Researcher: The target is starvation-inducible DNA-binding protein from Bacillaceae: MSYKVSPQSIGFNPAEAERAARAMNQYLANLQVLFIKFHNVHWNVIGMSFFDIHEKTQGLYEHVAVEIDLIAERIKMIGFYPVGSLKEALKLATIKELPSNVDLNGPTVASIVVKDLRKLIAQLREISQNVDSTYTGGFIEDALSYYEKQHWLFSAYLTKE

The starting antibody Fv, numbered sequentially along each chain, is: VH: EVKLEESGGGLVQPGGSMKLSCATSGFKFGKFIMDWVRQSPEKGLEWVAEIDRPSFLYATYYAESVKGRFTISRDDSKRRVYLQMNTLRAEDTGIYYCTGSDVYYRRFQYWGQGTLVTVSA VL: DVVMTQTPLSLPVSLGNQASISCRSSQSLVRSNGDNLLHWYLQKPGQSPKLLIYKASNRASGVPDRFSGSGSGTDFTLKISRVEAEDLGVYFCSQTKQIPRTFGSGTKLEIK

The predicted pose of the binder on its target:
């Protein structure tokens, strides 16, 4: 199908829109990796913190699923194709997968989550500083707020004693 | 301590090719967006090409006047930026500056001394 | 493309006097966070351009406080409160809000 939504048709500079789309696609790729990674830790957490970590990691991947669609559709709205295959997502992503055959205690899962959230927060800040929010629709700043809160919550869990 | 040094300029006939190089030091090259800007008496300062950082997938952009003829590239391991210029025209004559910034919206923060390209029969 | 118009093209000035250079853009240079993406450069004779003012009003490192930038949206002004001999050269404005990046035609600051 050759139908295309043009960034010019909604008043955007095409080169700046392409830049925004490229930045959002790398973020989208990371979200796609995290969707699977947060399911992995949700299933494989063990120990005394099981119920809390099991519940909170479910909240994470449910939010990630919502964001995957929001970001992908924003890329479409500004005239570009979102990353839509696992092969492409793994190629673009900077967040690393987790092996699926490892049992993890609550503190280990929380530590993994905090590390990945720091990567997301850094990426989102870079996008927010380098791409005008008129192109991203404000979704980058909204995501930043959510993951900063989650970083606080999981970091508080890791605080000793 | 920031240094940008262009090389590879000279005299070339119309239709010819030339490759410019920019050696850089004194900054974290992987965080820098790099540009080529040229200057001529007729057109003044004219932005030519831009190449983004790894975090933006090394995306490239070109002025319309050079699109399809020029290619910007970078080698982060060597901290160098290149401009391959093909199908050169007389209007491509000018001083070519390598320039860059670690802040996207503050372009042209640091400039090299320039290299002269003369396209003449 | 964003067209950048500088006035005057030539500005003779006596040393010690104030100089004022205008730059107008064909489109607003304000990004959503309020920043004005207009920058000023000075090119002294025989040298490459050097950054003087970024984001309309911020002096680059090492730039004397006699240089000031002001303005918003489409109209911007560079002022030099007391011109010194080393301020002579060509002043350029530039926008970086969108691709292609564009420059003004320059204002030559010269004695008398």
């Amino acid at each position: 199908m050759s139908y295309k939504v043009s960034p010019q048709s909604i008043g955007f500079n095409p080169a700046e829109a392409e830049r925004a789309a490229r930045a959002m696609n790398q973020y989208l790729a990371n979200l796609q990796v995290l969707f699977i990674k947060f399911h992995n830790v949700h299933w494989n957490v063990i120990g005394m913190s099981f119920f809390d970590i099991h519940e909170k990691t479910q909240g994470l991947y449910e939010h990630v699923a919502v964001e995957i669609d929001l970001i992908a559709e924003r890329i479409k709205m500004i005239g570009f194709y979102p990353v839509g295959s696992l092969k492409e997502a793994l190629k673009l992503a900077t967040i690393k997968e987790l092996p699926s055959n490892v049992d993890l205690n609550g503190p280990t899962v929380a530590s993994i989550v905090v590390k990945d959230l720091r990567k997301l927060i850094a990426q989102l800040r870079e996008i927010s500083q380098n791409v005008d929010s008129t192109y991203t629709g404000g979704f980058i700043e909204d995501a930043l707020s959510y993951y900063e809160k989650q970083h606080w919550l999981f970091s508080a869990y890791l605080t000793k004693e | 301590e920031v240094k940008l040094e262009e090389s590879g300029g000279g005299l070339v006939q119309p239709g010819g090719s030339m490759k410019l190089s920019c050696a850089t030091s004194g900054f974290k090259f992987g965080k820098f967006i790099m540009d080529w800007v040229r200057q001529s008496p007729e057109k003044g300062l004219e932005w030519v090409a831009e190449i983004d950082r790894p975090s933006f997938l090394y995306a490239t952009y070109y002025a319309e006047s050079v699109k399809g003829r020029f290619t910007i590239s970078r080698d982060d391991s060597k901290r160098r930026v290149y401009l391959q210029m093909n199908t050169l025209r007389a209007e491509d004559t000018g001083i070519y500056y390598c320039t860059g910034s670690d802040v996207y919206y503050r372009r042209f923060q640091y400039w090299g001394q320039g290299t002269l390209v003369t396209v003449s029969a | 493309d964003v067209v950048m118009t500088q006035t005057p093209l030539s500005l003779p000035v006596s040393l010690g006097n104030q100089a004022s250079i205008s730059c107008r853009s064909s489109q607003s240079l304000v990004r959503s966070n309020g920043d004005n993406l207009l920058h000023w450069y000075l090119q002294k004779p025989g040298q490459s351009p050097k950054l003087l003012i970024y984001k309309a009003s911020n002096r680059a490192s090492g730039v004397p406080d006699r240089f000031s930038g002001s303005g918003s949206g489409t109209d911007f002004t560079l002022k030099i409160s007391r011109v010194e001999a080393e301020d002579l050269g060509v002043y350029f404005c530039s926008q970086t809000k969108q691709i292609p990046r564009t420059f003004g035609s320059g204002t030559k600051l010269e004695i008398k």

Modeller: Every structure and binding outcome here is predicted, not measured.

Researcher: Is VH Asp52→Glu + VH Ser55→Thr + VL Arg31→Trp likely to harm binding?

Modeller: Yes, it is predicted to be harmful. In the parent, the best design so far, VL Arg31 hydrogen-bonds to the target backbone at Ser128, Gln129 and Val131 (residues without VH or VL are the target's). The variant cannot be placed reliably, so the cause is unclear.

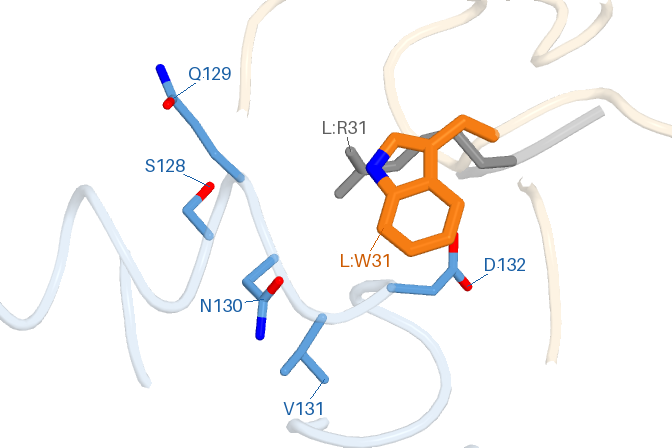
VL Arg31→Trp beside target Ser128 to Asp132, with the old side chain gray, the new orange and the target's residues blue. Here and below, any dashes link polar atoms that lie close in one sampled model; some don't hold up in repeat predictions, and the text doesn't count them.

Researcher: Does VH Asp52→Glu + VH Val103→Ser + VH Tyr104→Asn strengthen the binder's hold?

Modeller: Yes, predicted binding strengthens greatly, and this becomes the parent. The longer VH Glu52 keeps the salt bridge to Arg19 and adds packing. VH Asn104 trades tyrosine's hydrogen bonds to Glu16 and Arg19 for bonds to Asn130, which VH Ser103 grazes. The loops may sit more snugly, but no single mutation can take the credit.

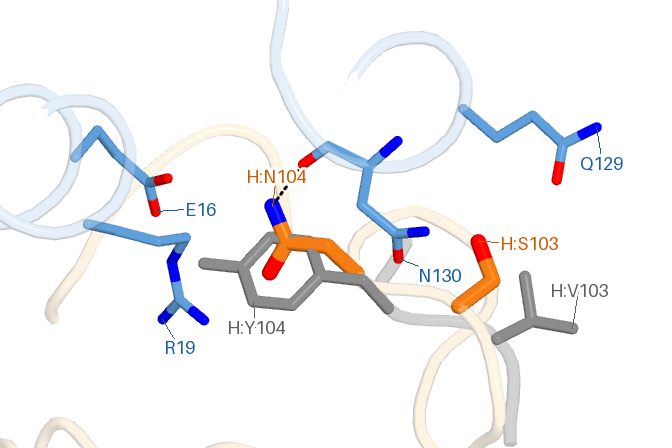
VH Tyr104→Asn + VH Val103→Ser with target Glu16, Arg19, Gln129 and Asn130.

Researcher: Characterise the outcome of VH Glu52→Asp + VH Ser103→Val + VL Lys97→His.

Modeller: Severely impaired binding is predicted, with no dependable pose. Two recent mutations are reversed while VH Asn104 stays, suggesting asparagine alone is insufficient, though changing VL Lys97, near Glu16, clouds that inference.

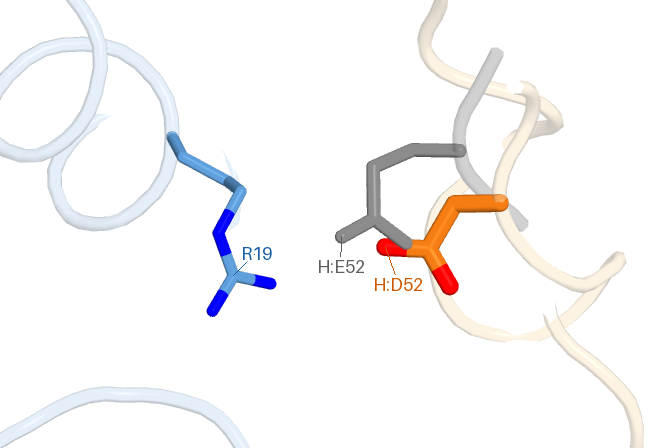
VH Glu52→Asp with target Arg19.

Researcher: True or false: VH Pro54→Gln + VH Ser55→Thr + VL Arg31→Trp binds less tightly than the parent.

Modeller: False; modelled binding is roughly equal, and the parent stays. VH Gln54 reaches Thr94, and VH Thr55 adds packing against Glu126. VL Trp31 lies along Asn130 to Asp132 but gives up this parent's salt bridge to Asp132, so gains and losses may cancel.

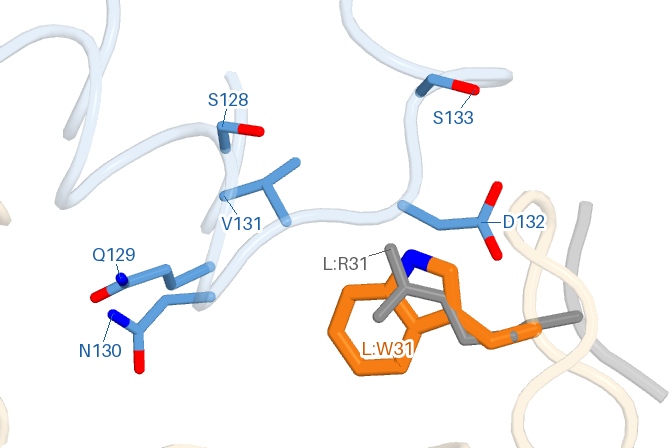
VL Arg31→Trp beside target Ser128 to Ser133.

Researcher: Is VH Asp102→Arg + VH Ser103→Thr + VL Arg31→Glu likely to hurt?

Modeller: Yes, badly, according to the prediction, which finds no trustworthy pose. VL Glu31 puts an acid where arginine pairs with Asp132, so repulsion is plausible. The two replaced VH residues only brush the target.

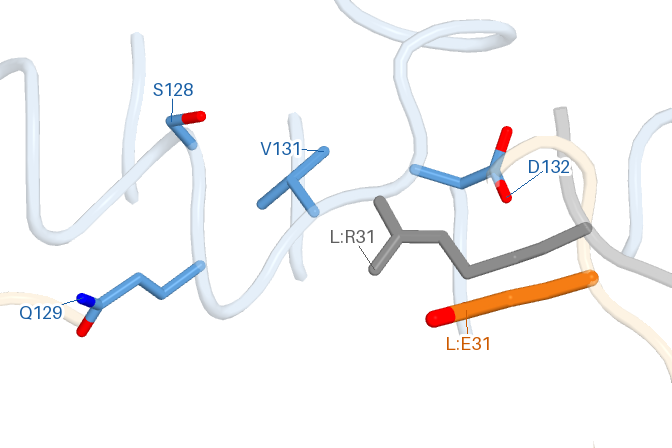
VL Arg31→Glu with target Ser128, Gln129, Val131 and Asp132.

Researcher: Does VH Glu52→Asp + VH Ser55→Thr + VL Lys97→Leu tighten the hold?

Modeller: No, computed binding gets much weaker. The acid facing Arg19 shortens and a positive charge near Glu16 disappears, but without a credible complex, contacts cannot settle which matters.

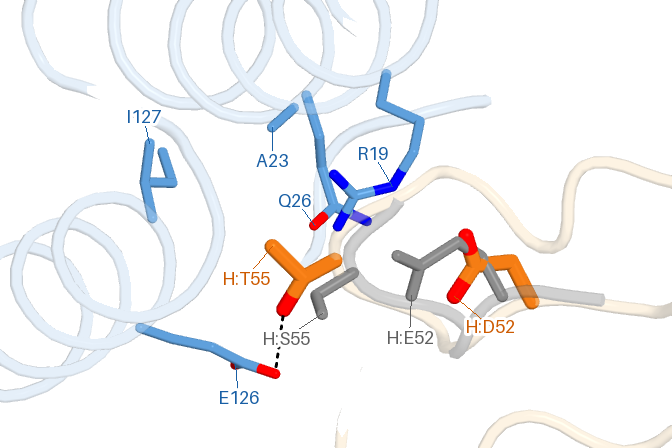
VH Ser55→Thr + VH Glu52→Asp with target Arg19, Glu126 and Ile127.

Researcher: Characterise VH Pro54→Leu + VH Tyr105→Arg + VL Gln98→Phe + VL Arg101→Leu.

Modeller: Predicted binding is greatly impaired. VL Leu101 cannot keep the salt bridge to Glu16. VH Arg105 bonds to the Gln129 backbone but loses tyrosine's packing against Asn130 and Val131. None of the new hydrophobic side chains finds a firm contact to compensate.

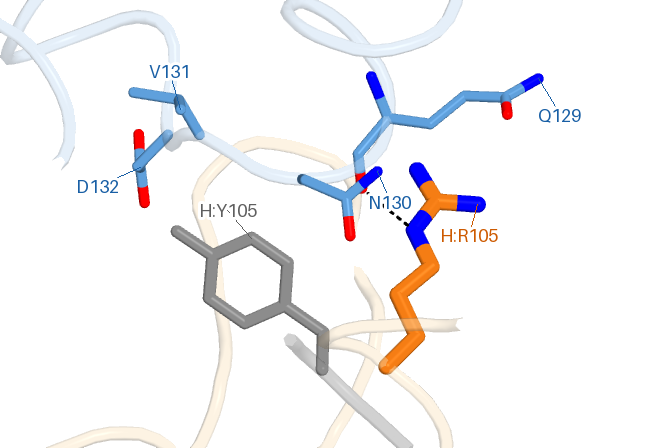
VH Tyr105→Arg beside target Gln129 to Asp132.

Researcher: True or false: VH Arg53→Thr + VH Ser55→Thr + VL Arg31→Trp loosens binding.

Modeller: False; it is predicted to bind more tightly and becomes the parent. VH Thr53 removes a positive charge beside Arg19 and hydrogen-bonds to Glu126. VH Thr55 rests against Glu126 and Ile127, while VL Trp31 covers Gln129 to Asp132. Those last two mutations bring no net gain alongside VH Gln54, which suggests VH Thr53 matters here.

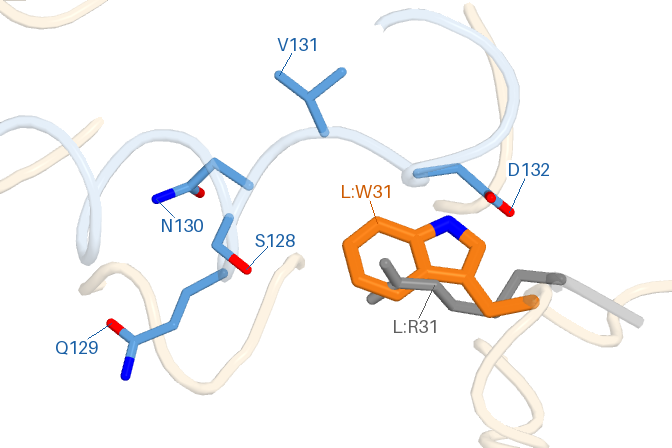
VL Arg31→Trp beside target Ser128 to Asp132.

Researcher: Is VH Pro54→Leu + VH Leu57→Trp + VH Asn104→Thr + VL Lys97→Tyr likely to be harmful?

Modeller: Yes, a large loss is expected. VH Trp57 still meets Arg22 and Leu92 but loses leucine's packing against Gln26, and VH Thr55 leaves Ile127. The bulkier ring may shift the loop, yet new hydrogen bonds also form, so the contacts explain this poorly.

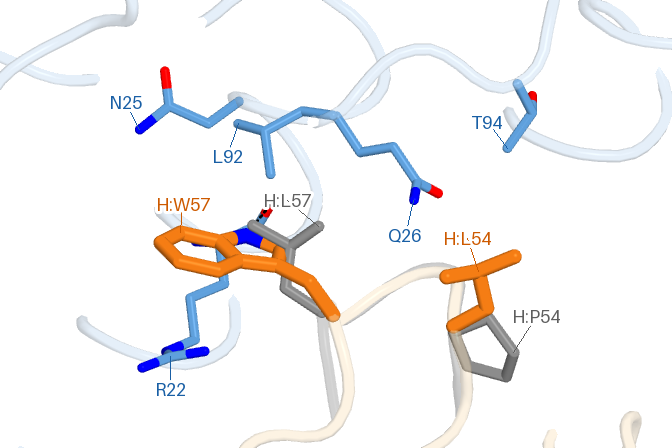
VH Leu57→Trp + VH Pro54→Leu with target Arg22, Gln26, Leu92 and Thr94.

Researcher: Does VH Ser103→Gln + VL Lys97→Leu + VL Ile99→Trp strengthen binding?

Modeller: No, modelled binding is far weaker, with no convincing pose. In the parent, VH Ser103 hydrogen-bonds to Gln129 and VL Ile99 nestles against Ala15, Glu16 and Arg19. Larger side chains could crowd either site.

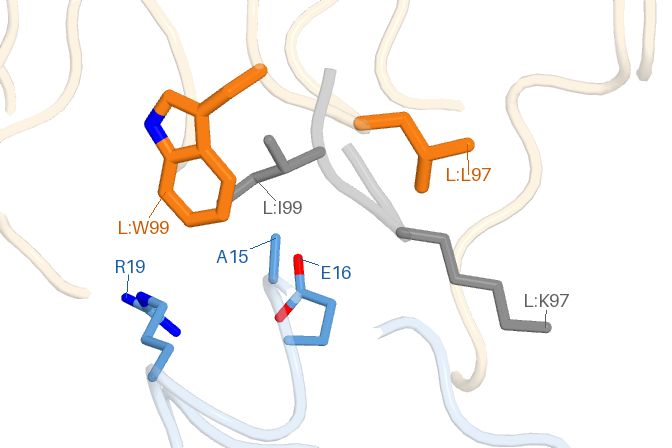
VL Ile99→Trp + VL Lys97→Leu with target Ala15, Glu16 and Arg19.

Researcher: Characterise VH Pro54→Gln + VH Arg106→Pro + VL Val30→Ile + VL Leu37→Met.

Modeller: Improved binding is predicted, and all four carry forward. VH Pro106 gives up a salt bridge to Glu16 but removes another positive charge near Arg19, possibly a favorable trade. VH Gln54 meets Thr94, and VH Arg107 gains a hydrogen bond to Asn130. The VL mutations make little or no target contact.

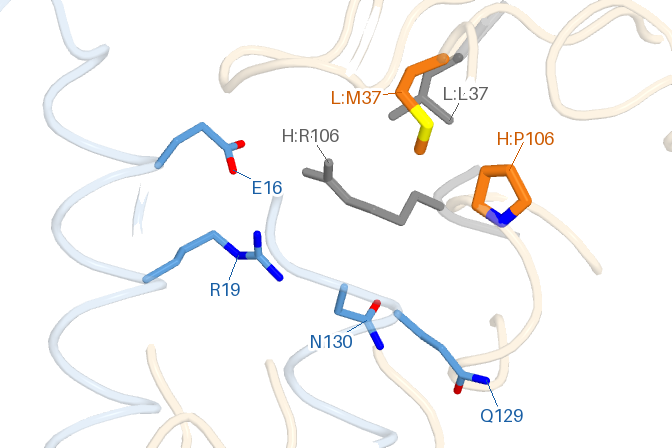
VH Arg106→Pro + VL Leu37→Met with target Glu16, Arg19, Gln129 and Asn130.

Researcher: True or false: VH Gln54→Lys + VH Phe56→Glu + VL Gln98→Ala binds less tightly than the parent.

Modeller: True, far less tightly in the prediction, and its placement is uncertain. The parent's VH Phe56 spans Arg19, Ala23, Glu126, Asn130 and Val131. Glutamate probably suits this partly hydrophobic site poorly, especially beside Glu126.

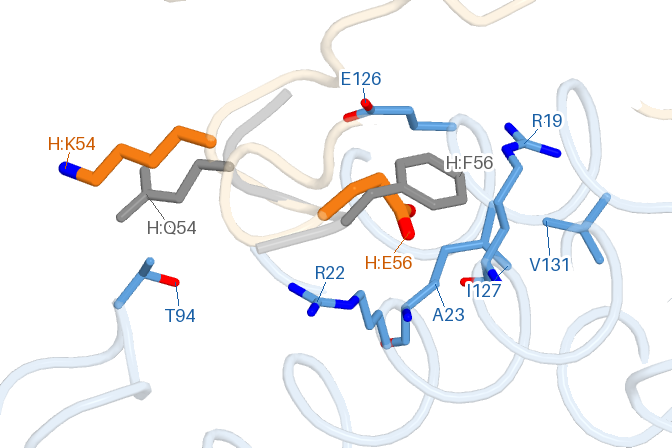
VH Phe56→Glu + VH Gln54→Lys, laid onto the parent's pose, with target Arg19, Ala23, Thr94 and Glu126.

Researcher: Is VH Glu52→Trp + VH Phe56→Tyr + VL Trp31→Leu likely to harm binding?

Modeller: Yes, predicted binding falls. VH Trp52 touches Arg19 but cannot form the salt bridge, VH Tyr56 loses contact with Val131, and the smaller VL Leu31 reaches only Asp132. Lost charge pairing and lost coverage may both contribute.

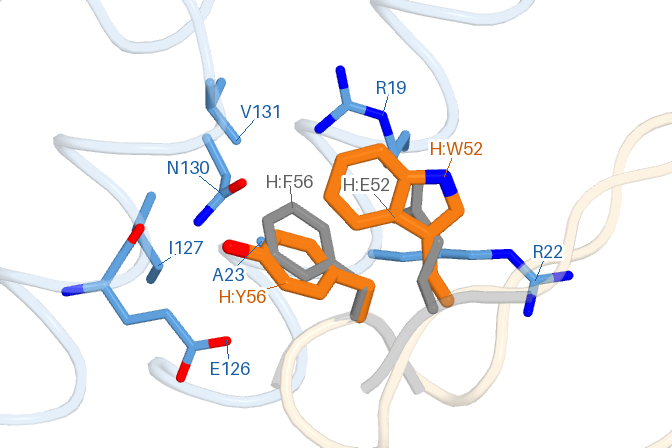
VH Phe56→Tyr + VH Glu52→Trp with target Arg19, Ala23, Glu126 and Asn130.

Researcher: Does VH Thr55→Ala + VH Asn104→Tyr + VL Trp31→Ser + VL Arg101→Trp strengthen the hold?

Modeller: No, computed binding weakens sharply, and no reliable complex emerges. The replaced side chains bond to Glu126, Gln129 and Glu16 and cover the stretch up to Asp132, so several anchors probably go at once.

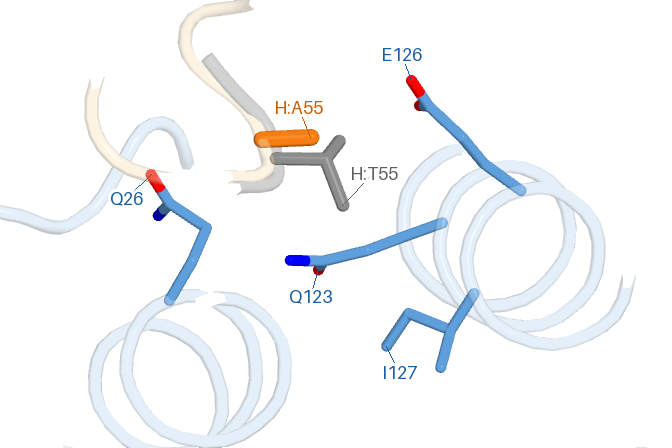
VH Thr55→Ala with target Gln26, Gln123, Glu126 and Ile127.

Researcher: Characterise VH Glu50→Asp + VH Glu52→Asp + VL Ile99→Tyr.

Modeller: Predicted binding is essentially unchanged, so the parent stays. VH Asp50 loses only a glancing contact, and VL Tyr99 keeps the backbone hydrogen bonds to Asn13 and Glu16. VH Asp52 still pairs with Arg19, so the shorter acid alone may not explain the earlier losses.

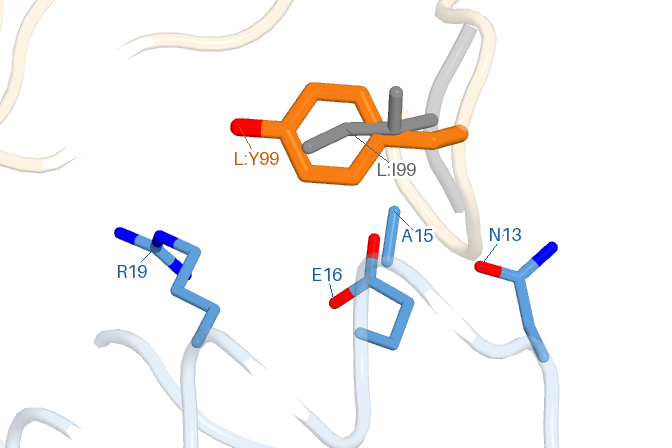
VL Ile99→Tyr with target Asn13, Ala15, Glu16 and Arg19.

Researcher: True or false: VH Thr53→Leu + VH Leu57→Asp + VH Ser103→Ile weakens binding.

Modeller: True, and the predicted loss is large. Lacking hydroxyls, VH Leu53 and VH Ile103 drop the hydrogen bonds to Glu126 and Gln129. VH Asp57 gains a salt bridge to Arg22, apparently too little compensation.

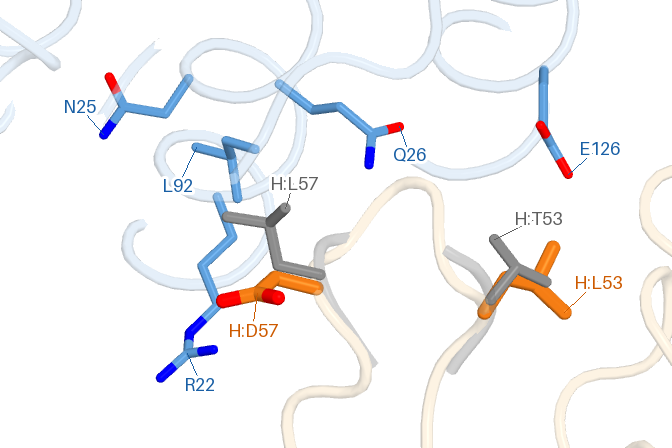
VH Leu57→Asp + VH Thr53→Leu with target Arg22, Gln26, Leu92 and Glu126.

Researcher: Is VH Thr53→Val + VH Leu57→Met + VL Ser32→Thr likely to be harmful?

Modeller: Yes, weaker binding is expected. VH Val53 resembles threonine in shape but cannot hydrogen-bond to Glu126, and VL Thr32 loses the bond to Ser133. These losses seem to outweigh VH Met57's added contact with Asn25.

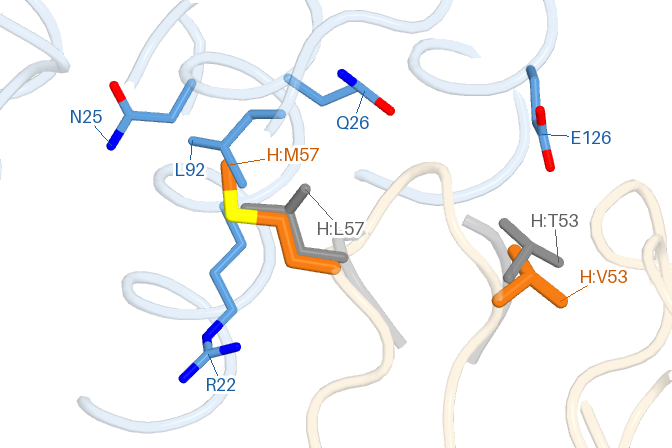
VH Leu57→Met + VH Thr53→Val with target Arg22, Asn25, Leu92 and Glu126.

Researcher: Which design is best overall?

Modeller: The last parent, carrying VH Glu52, Thr53, Gln54, Thr55, Ser103, Asn104 and Pro106 on one chain, and VL Ile30, Trp31 and Met37 on the other. It has a confidently modelled interface and is predicted to bind far better than the start: VH: EVKLEESGGGLVQPGGSMKLSCATSGFKFGKFIMDWVRQSPEKGLEWVAEIETQTFLYATYYAESVKGRFTISRDDSKRRVYLQMNTLRAEDTGIYYCTGSDSNYPRFQYWGQGTLVTVSA VL: DVVMTQTPLSLPVSLGNQASISCRSSQSLIWSNGDNMLHWYLQKPGQSPKLLIYKASNRASGVPDRFSGSGSGTDFTLKISRVEAEDLGVYFCSQTKQIPRTFGSGTKLEIK

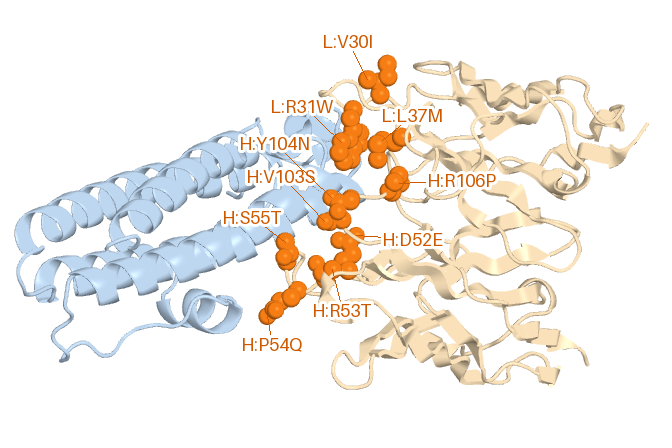
The final complex, target pale blue and binder pale orange, with side chains that differ from the start as orange spheres.

Researcher: What does this target want from a binder?

Modeller: The predictions favor an acid at VH 52 for Arg19 and arginine at VL 101 for Glu16. They favor small polar side chains at VH 53 and 55 for Glu126, VH 103 and 104 for Gln129, and VL 32 for Asp132 and Ser133. Packing comes from VH Phe56, VH Leu57, VH Tyr61, VL Trp31 and isoleucine or tyrosine at VL 99.

They disfavor crowding Arg19 with positive charge, acids at VH 56 or VL 31, and hydrophobic replacements for VH Thr53. Every variant replacing VL Lys97 also fares much worse, despite its slight contact. Since the mutations always come in groups, each preference remains an inference.